# Fitting a minibinder to an anti-sigma factor antagonist

The surface this binder covers is a mostly helical patch of nonpolar side chains mixed with polar and charged ones. It belongs to the target, an anti-sigma factor antagonist from Kibdelosporangium phytohabitans, and the 66-residue minibinder meets it mainly through its second and third helices. Every structure and every effect on binding described here is computed, not measured.

Target sequence: MKQLLRIAAGQVRAAWVLSVAGEIDLSTVDQLDKAVVAAVNEAAGGLVVLDLTEVTFLSSNGMASLLQGNELAATAGIDVRVVVAASGAVRRALEITGLMEFLAIYPTLSDALTL

Starting binder: MLTLKELKKKGKKIFKKNPDFTTFLRAFDYTFDKYDDEDDFSEFEIELIKEFMETLLDKMVKKSNQ

Each step makes substitutions in the running best, which at first is the starting binder.

1. What happens with leucine in place of Ile49, which rests against target Ile96 from the third helix? Predicted binding is about the same, so isoleucine stays. Leucine only grazes Ile96, suggesting that close packing here matters little.

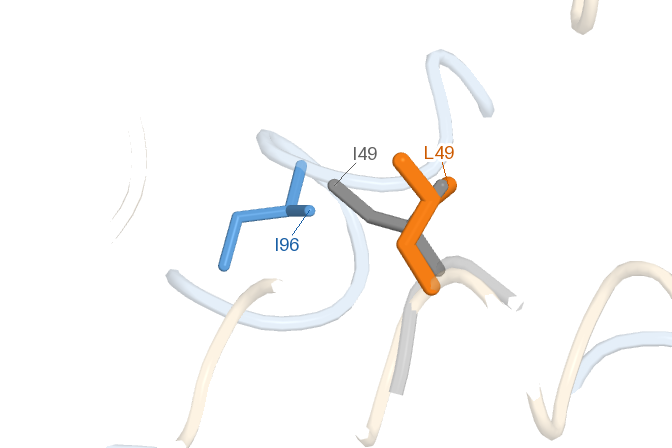
Leucine in place of Ile49 near target Ile96, with the old side chain gray, the new one orange and the target blue. In every panel, a dashed line is a polar contact in that particular model; only those that persist from model to model count as bonds in the text.

2. In the second helix, Thr23 touches target Leu67 and hydrogen-bonds to Glu71, so what does lysine in its place do? Expected binding hardly moves, and threonine remains. Lysine trades those contacts for target Phe102, while binder Lys59 gains a hydrogen bond to target Gln68, perhaps balancing the loss.

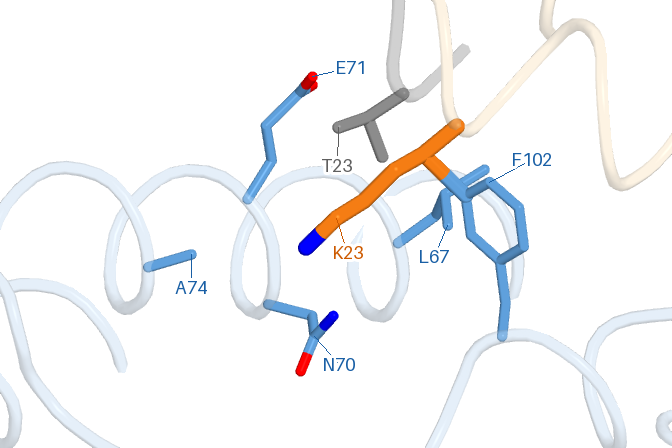
Lysine in place of Thr23, with target Leu67, Glu71 and Phe102.

3. How about phenylalanine in place of Glu45, which forms a salt bridge with target Arg92 and lies against Ile96? The variant is expected to be a weaker binder and is dropped. It cannot be placed reliably on the target, plausibly because an uncharged ring cannot replace the charge pair.

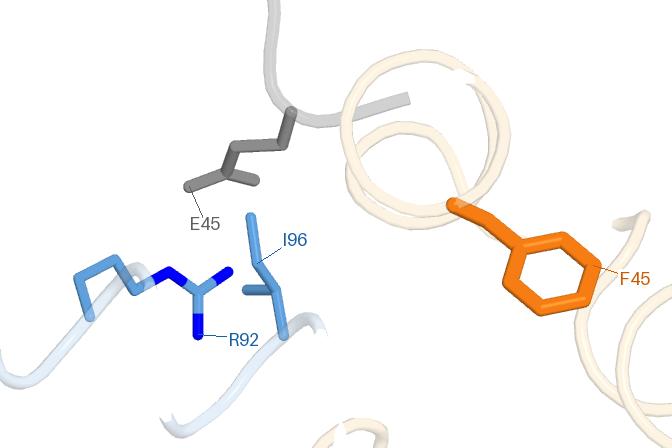
Phenylalanine in place of Glu45, with target Arg92 and Ile96.

4. What follows from histidine in place of Lys59, a third-helix neighbor of target Ala64? Modelled binding is essentially unchanged, and the running best stands. Histidine meets target Gln68 instead, and binder Thr55 loses its packing against target Ser60, apparently an even exchange.

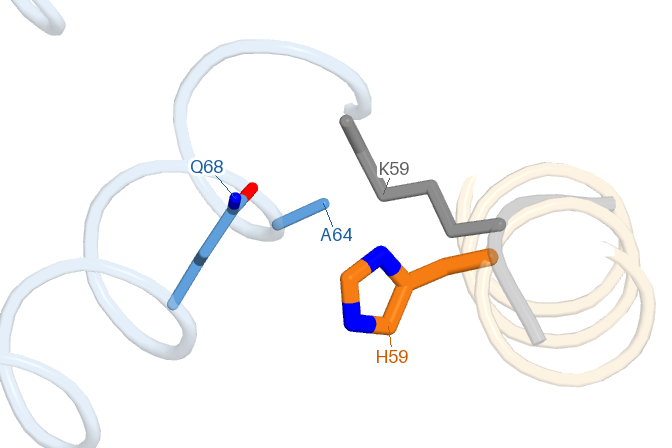
Histidine in place of Lys59, with target Ala64 and Gln68.

5. What does valine in place of Thr23 do beside target Leu67 and the hydrogen-bond partner Glu71? The design is expected to bind about equally well, so threonine stays. Valine touches both residues but has no hydroxyl, which suggests the hydrogen bond is dispensable.

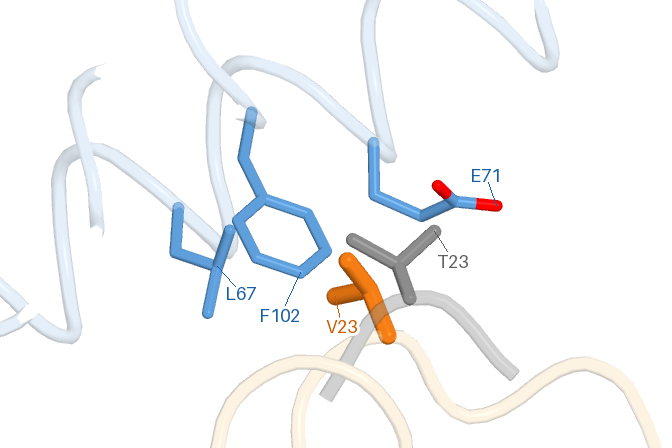
Valine in place of Thr23, with target Leu67, Glu71 and Phe102.

6. Lys34, in the second helix, hydrogen-bonds to the backbone of target Glu95; how does isoleucine fare in its place? This design is expected to be a stronger binder and becomes the running best. Isoleucine lightly brushes target Glu95, Ile96, Thr97 and Gly98. A less flexible, nonpolar side chain may suit that stretch, though such faint contacts explain little.

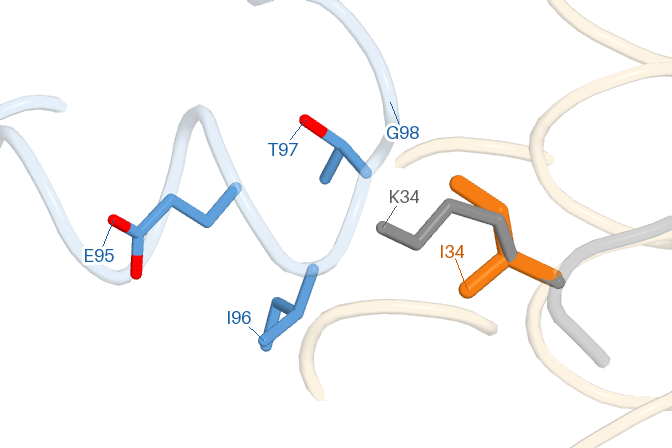
Isoleucine in place of Lys34, with target Glu95 through Gly98.

7. What of leucine in place of Ala27, which touches target Phe102, together with valine in place of Thr55, which touches target Ser60 and Asn61? A weaker binder is expected, and neither is kept. Leucine adds target Gly98 and Leu99, valine adds Ala64, and binder Thr23 shifts from target Leu67 to Phe102. The shift may reflect crowding, but either substitution could be responsible.

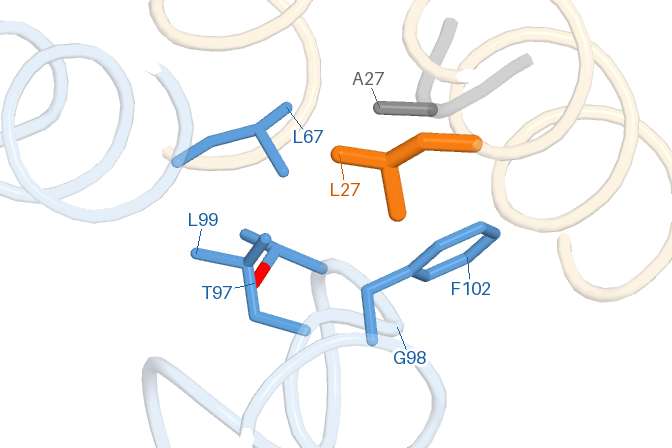
Leucine in place of Ala27, with target Leu67, Gly98, Leu99 and Phe102.

8. What does leucine in place of Ala27, against target Phe102, do alone? It too is expected to make a weaker binder, so alanine remains. Leucine reaches target Leu67 and Gly98 as well as Phe102, but its bulk probably hinders the second helix from settling.

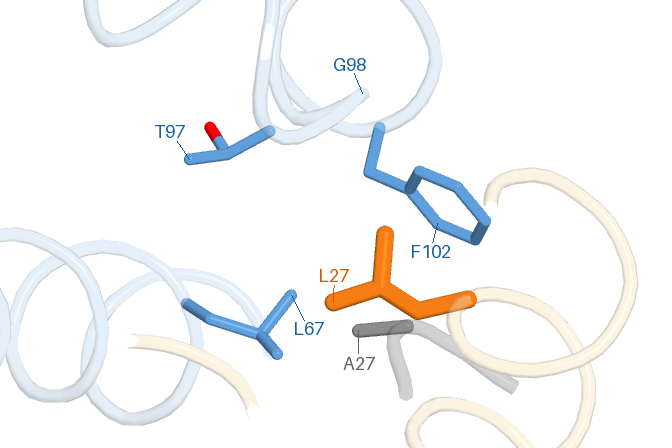
Leucine in place of Ala27, with target Leu67, Gly98 and Phe102.

9. Leu48, in the third helix, lies against target Met63, Ala93 and Ile96; what comes of isoleucine in its place? The result is expected to be a stronger binder and is carried forward. Isoleucine retains only Ile96, and the hydrogen bond to target Ser60 passes from the backbone of binder Phe52 to Thr55. Branching nearer the backbone may let the helix seat more favorably.

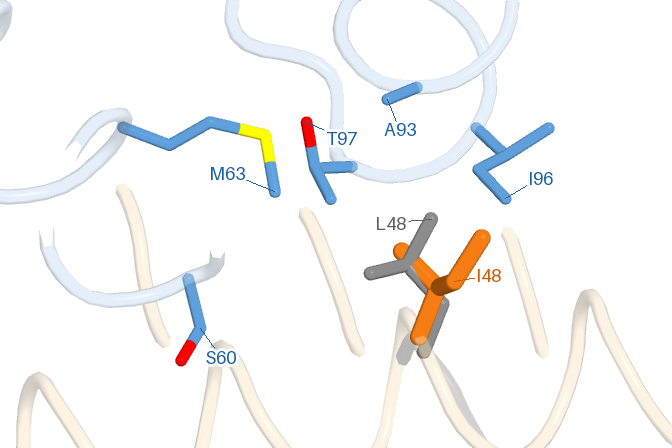
Isoleucine in place of Leu48, with target Ser60, Met63, Ala93 and Ile96.

10. With binder Ile48 present, how does leucine in place of Ala27 fare against target Phe102? Again a weaker binder is expected, and the substitution is discarded. Leucine touches target Leu67, Gly98, Leu99 and Phe102, yet the extra contact evidently does not pay for the room it takes.

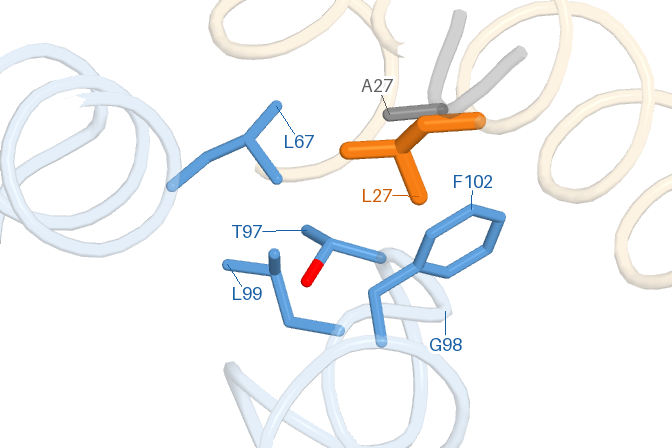
Leucine in place of Ala27, with target Leu67, Gly98, Leu99 and Phe102.

11. Phe24 covers target Leu67 and Gln68, and Phe52 sits among target Met63, Ala64, Thr97 and Leu99; what happens with leucine in place of the first and methionine in place of the second? The pair is expected to give a weaker binder, so both rings stay. Leucine keeps only Gln68, methionine keeps the old partners and adds target Ser60, and binder Phe41 leaves target Ile96. One or both sites may be better filled by a ring.

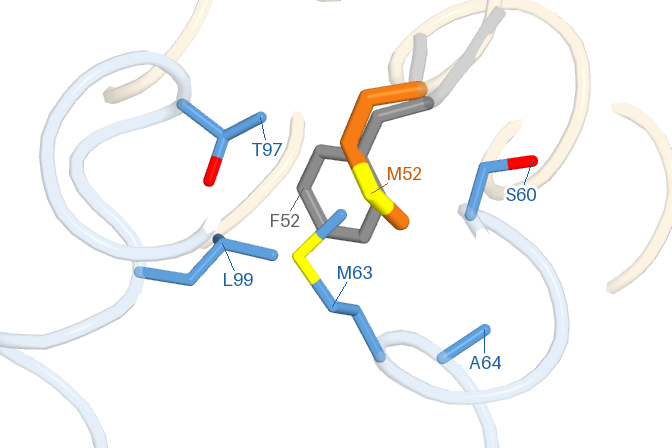
Methionine in place of Phe52, with target Ser60, Met63, Ala64, Thr97 and Leu99.

12. What about leucine in place of Ile48, beside target Ile96, plus phenylalanine in place of Leu56, beside target Ala64? This variant is expected to be a far weaker binder and is set aside. No dependable bound arrangement emerges. Earlier designs docked with Leu48, so suspicion falls on the bulky ring, though it is not tested alone.

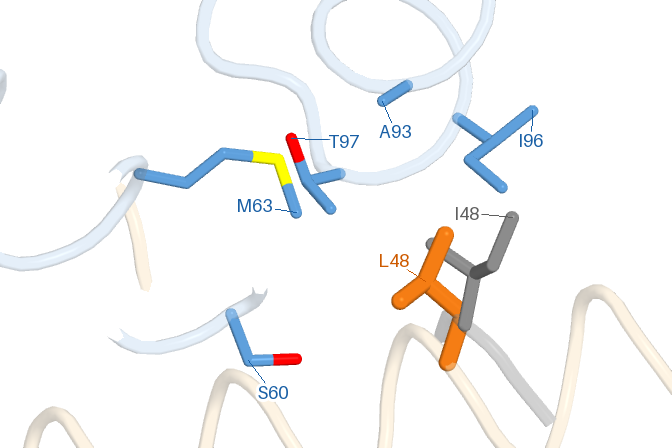
Leucine in place of Ile48, with target Met63, Ala93 and Ile96.

13. Binder Lys63 and Ser64, late in the third helix, make no lasting contact with the target; what does valine in place of each do? A stronger binder is expected, and both join the running best. Neither valine holds a target contact, although binder Phe52 now leans on target Ser60. Any effect is presumably indirect, and the contacts do not settle its cause.

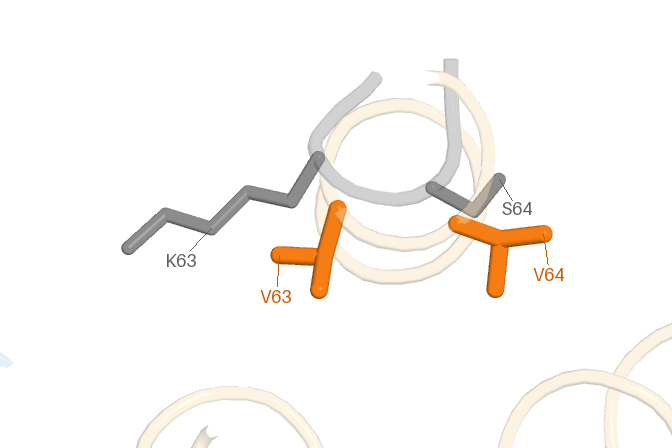
Valines in place of binder Lys63 and Ser64.

14. Thr31 touches target Thr97 and hydrogen-bonds to its backbone, while Ile34 skims target Glu95 through Gly98; what of glutamine in place of Thr31 and threonine in place of Ile34? The design is expected to be a much weaker binder and is dropped. Glutamine preserves the Thr97 contacts, but the new threonine loses steady touch with the target. Lost nonpolar cover or the longer glutamine could be the cost.

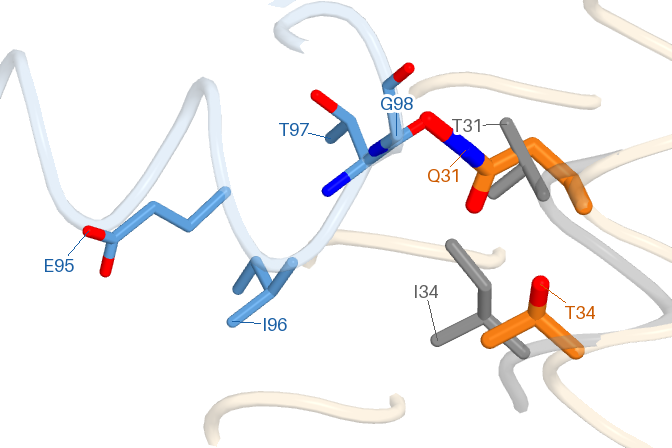
Glutamine in place of Thr31 and threonine in place of Ile34, with target Glu95 through Gly98.

15. What follows from tyrosine in place of Phe52, amid target Ser60, Met63, Ala64, Thr97 and Leu99, with asparagine in place of Thr55, which hydrogen-bonds to target Ser60 and touches Asn61? The expectation is a far weaker binder, so neither stays. Both positions lose Ser60, which bonds to the backbone of binder Ile48 instead, and asparagine bonds to Asn61. Burying a hydroxyl among nonpolar groups may hurt, as may the rearranged hydrogen bonds.

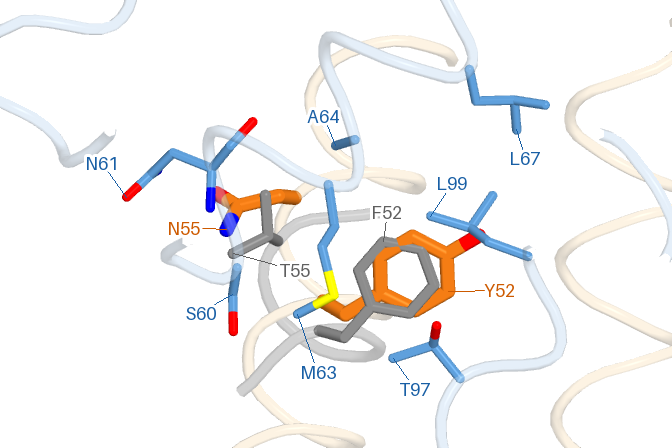
Tyrosine in place of Phe52 and asparagine in place of Thr55, with target Ser60, Asn61, Met63 and Leu99.

16. How does leucine in place of Phe24, now against target Gln68, combine with lysine in place of Glu45, the partner of target Arg92 and Ile96? Together they are expected to make a much weaker binder and are discarded. The complex has no trustworthy arrangement. Repulsion between lysine and Arg92 is plausible, and losing the ring may add to it.

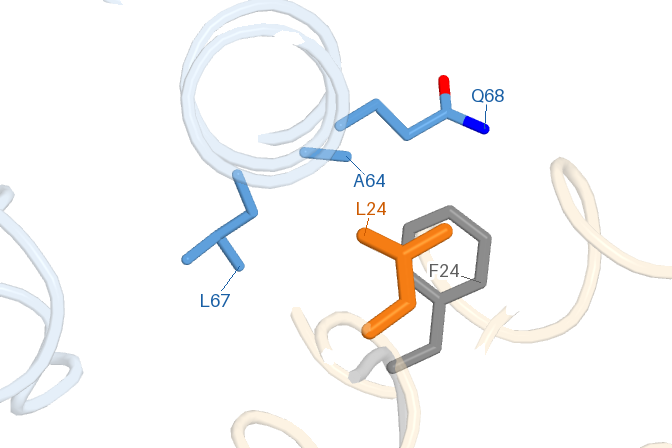
Leucine in place of Phe24, with target Ala64, Leu67 and Gln68.

17. What does proline in place of Thr23 do at the contact with target Leu67 and Glu71? A far weaker binder is expected, and threonine remains. Proline touches only Glu71, without the hydrogen bond, and binder Phe52 loses target Ser60. Since lysine and valine are tolerated here, the likely cause is proline's constrained backbone disturbing the helix.

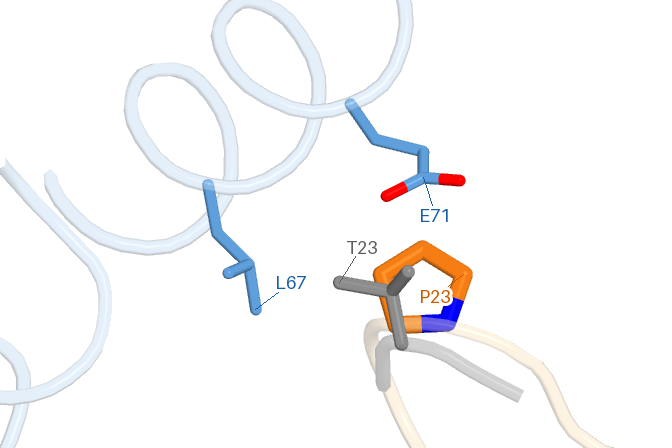
Proline in place of Thr23, with target Leu67 and Glu71.

18. What comes of lysine in place of Phe24, against target Gln68, and tyrosine in place of Ile34, which grazes target Glu95 through Gly98? This design is expected to be a much weaker binder and is not kept. Its position on the target is uncertain, so new contacts cannot be read. Charge at the first site or bulk at the second may be responsible.

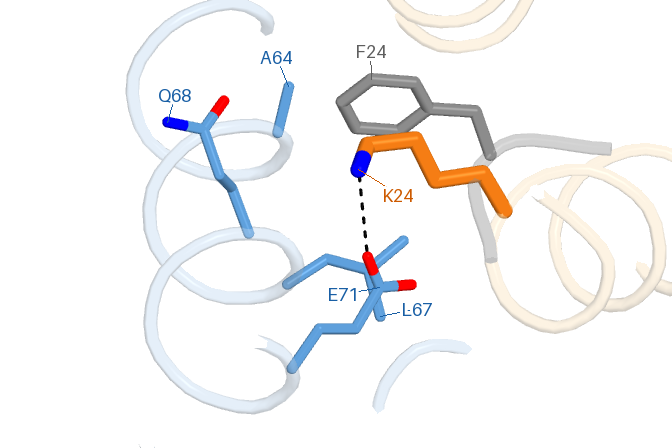
Lysine in place of Phe24, with target Leu67, Gln68 and Glu71.

19. What happens with glutamate in place of Leu7, a first-helix residue without lasting target contact, and valine in place of Tyr30, which lies on target Gly98, Glu101 and Phe102? The variant is expected to be a stronger binder and becomes the running best. Glutamate stays off the interface, valine keeps Gly98 and Phe102, and binder Ile34 settles onto target Ile96. The smaller valine may allow a closer fit, though the two effects cannot be separated.

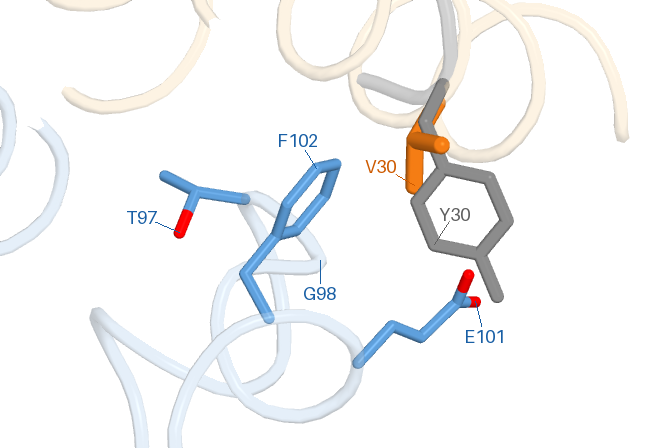
Valine in place of Tyr30, with target Gly98, Glu101 and Phe102.

The overall best carries Glu7, Val30, Ile34, Ile48, Val63 and Val64. It is expected to be a far stronger binder than the start, and its interface is modelled with confidence.

Final binder: MLTLKEEKKKGKKIFKKNPDFTTFLRAFDVTFDIYDDEDDFSEFEIEIIKEFMETLLDKMVKVVNQ

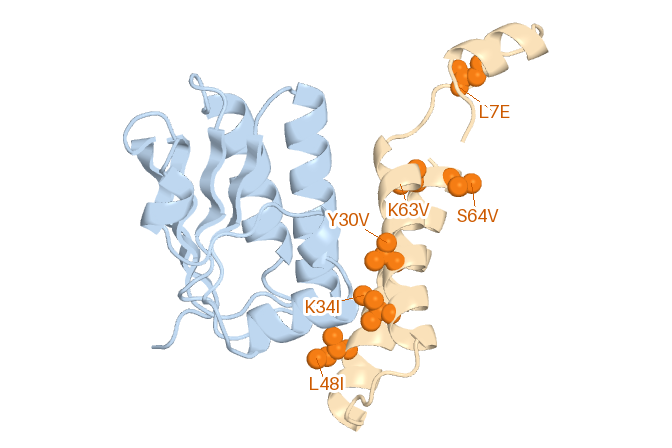
The final complex, with the target pale blue, the binder pale orange and side chains that differ from the start as orange spheres.

Against this target, the predictions favor nonpolar cover around its Ile96, supplied by binder Ile34, Phe41, Ile48 and Ile49, with an acidic Glu45 facing target Arg92. They favor keeping binder Phe52 against target Met63 and Leu99, and binder Phe24 against target Leu67 and Gln68, although those rings are only replaced in paired substitutions. Near target Phe102, the favored design has compact Ala27 and Val30, while its Thr31 and Thr55 hydrogen-bond to the target's Thr97 backbone and Ser60, respectively. The predictions count against proline at binder position 23, leucine at 27 and loss of the acid at 45, and more tentatively against a large ring at 56.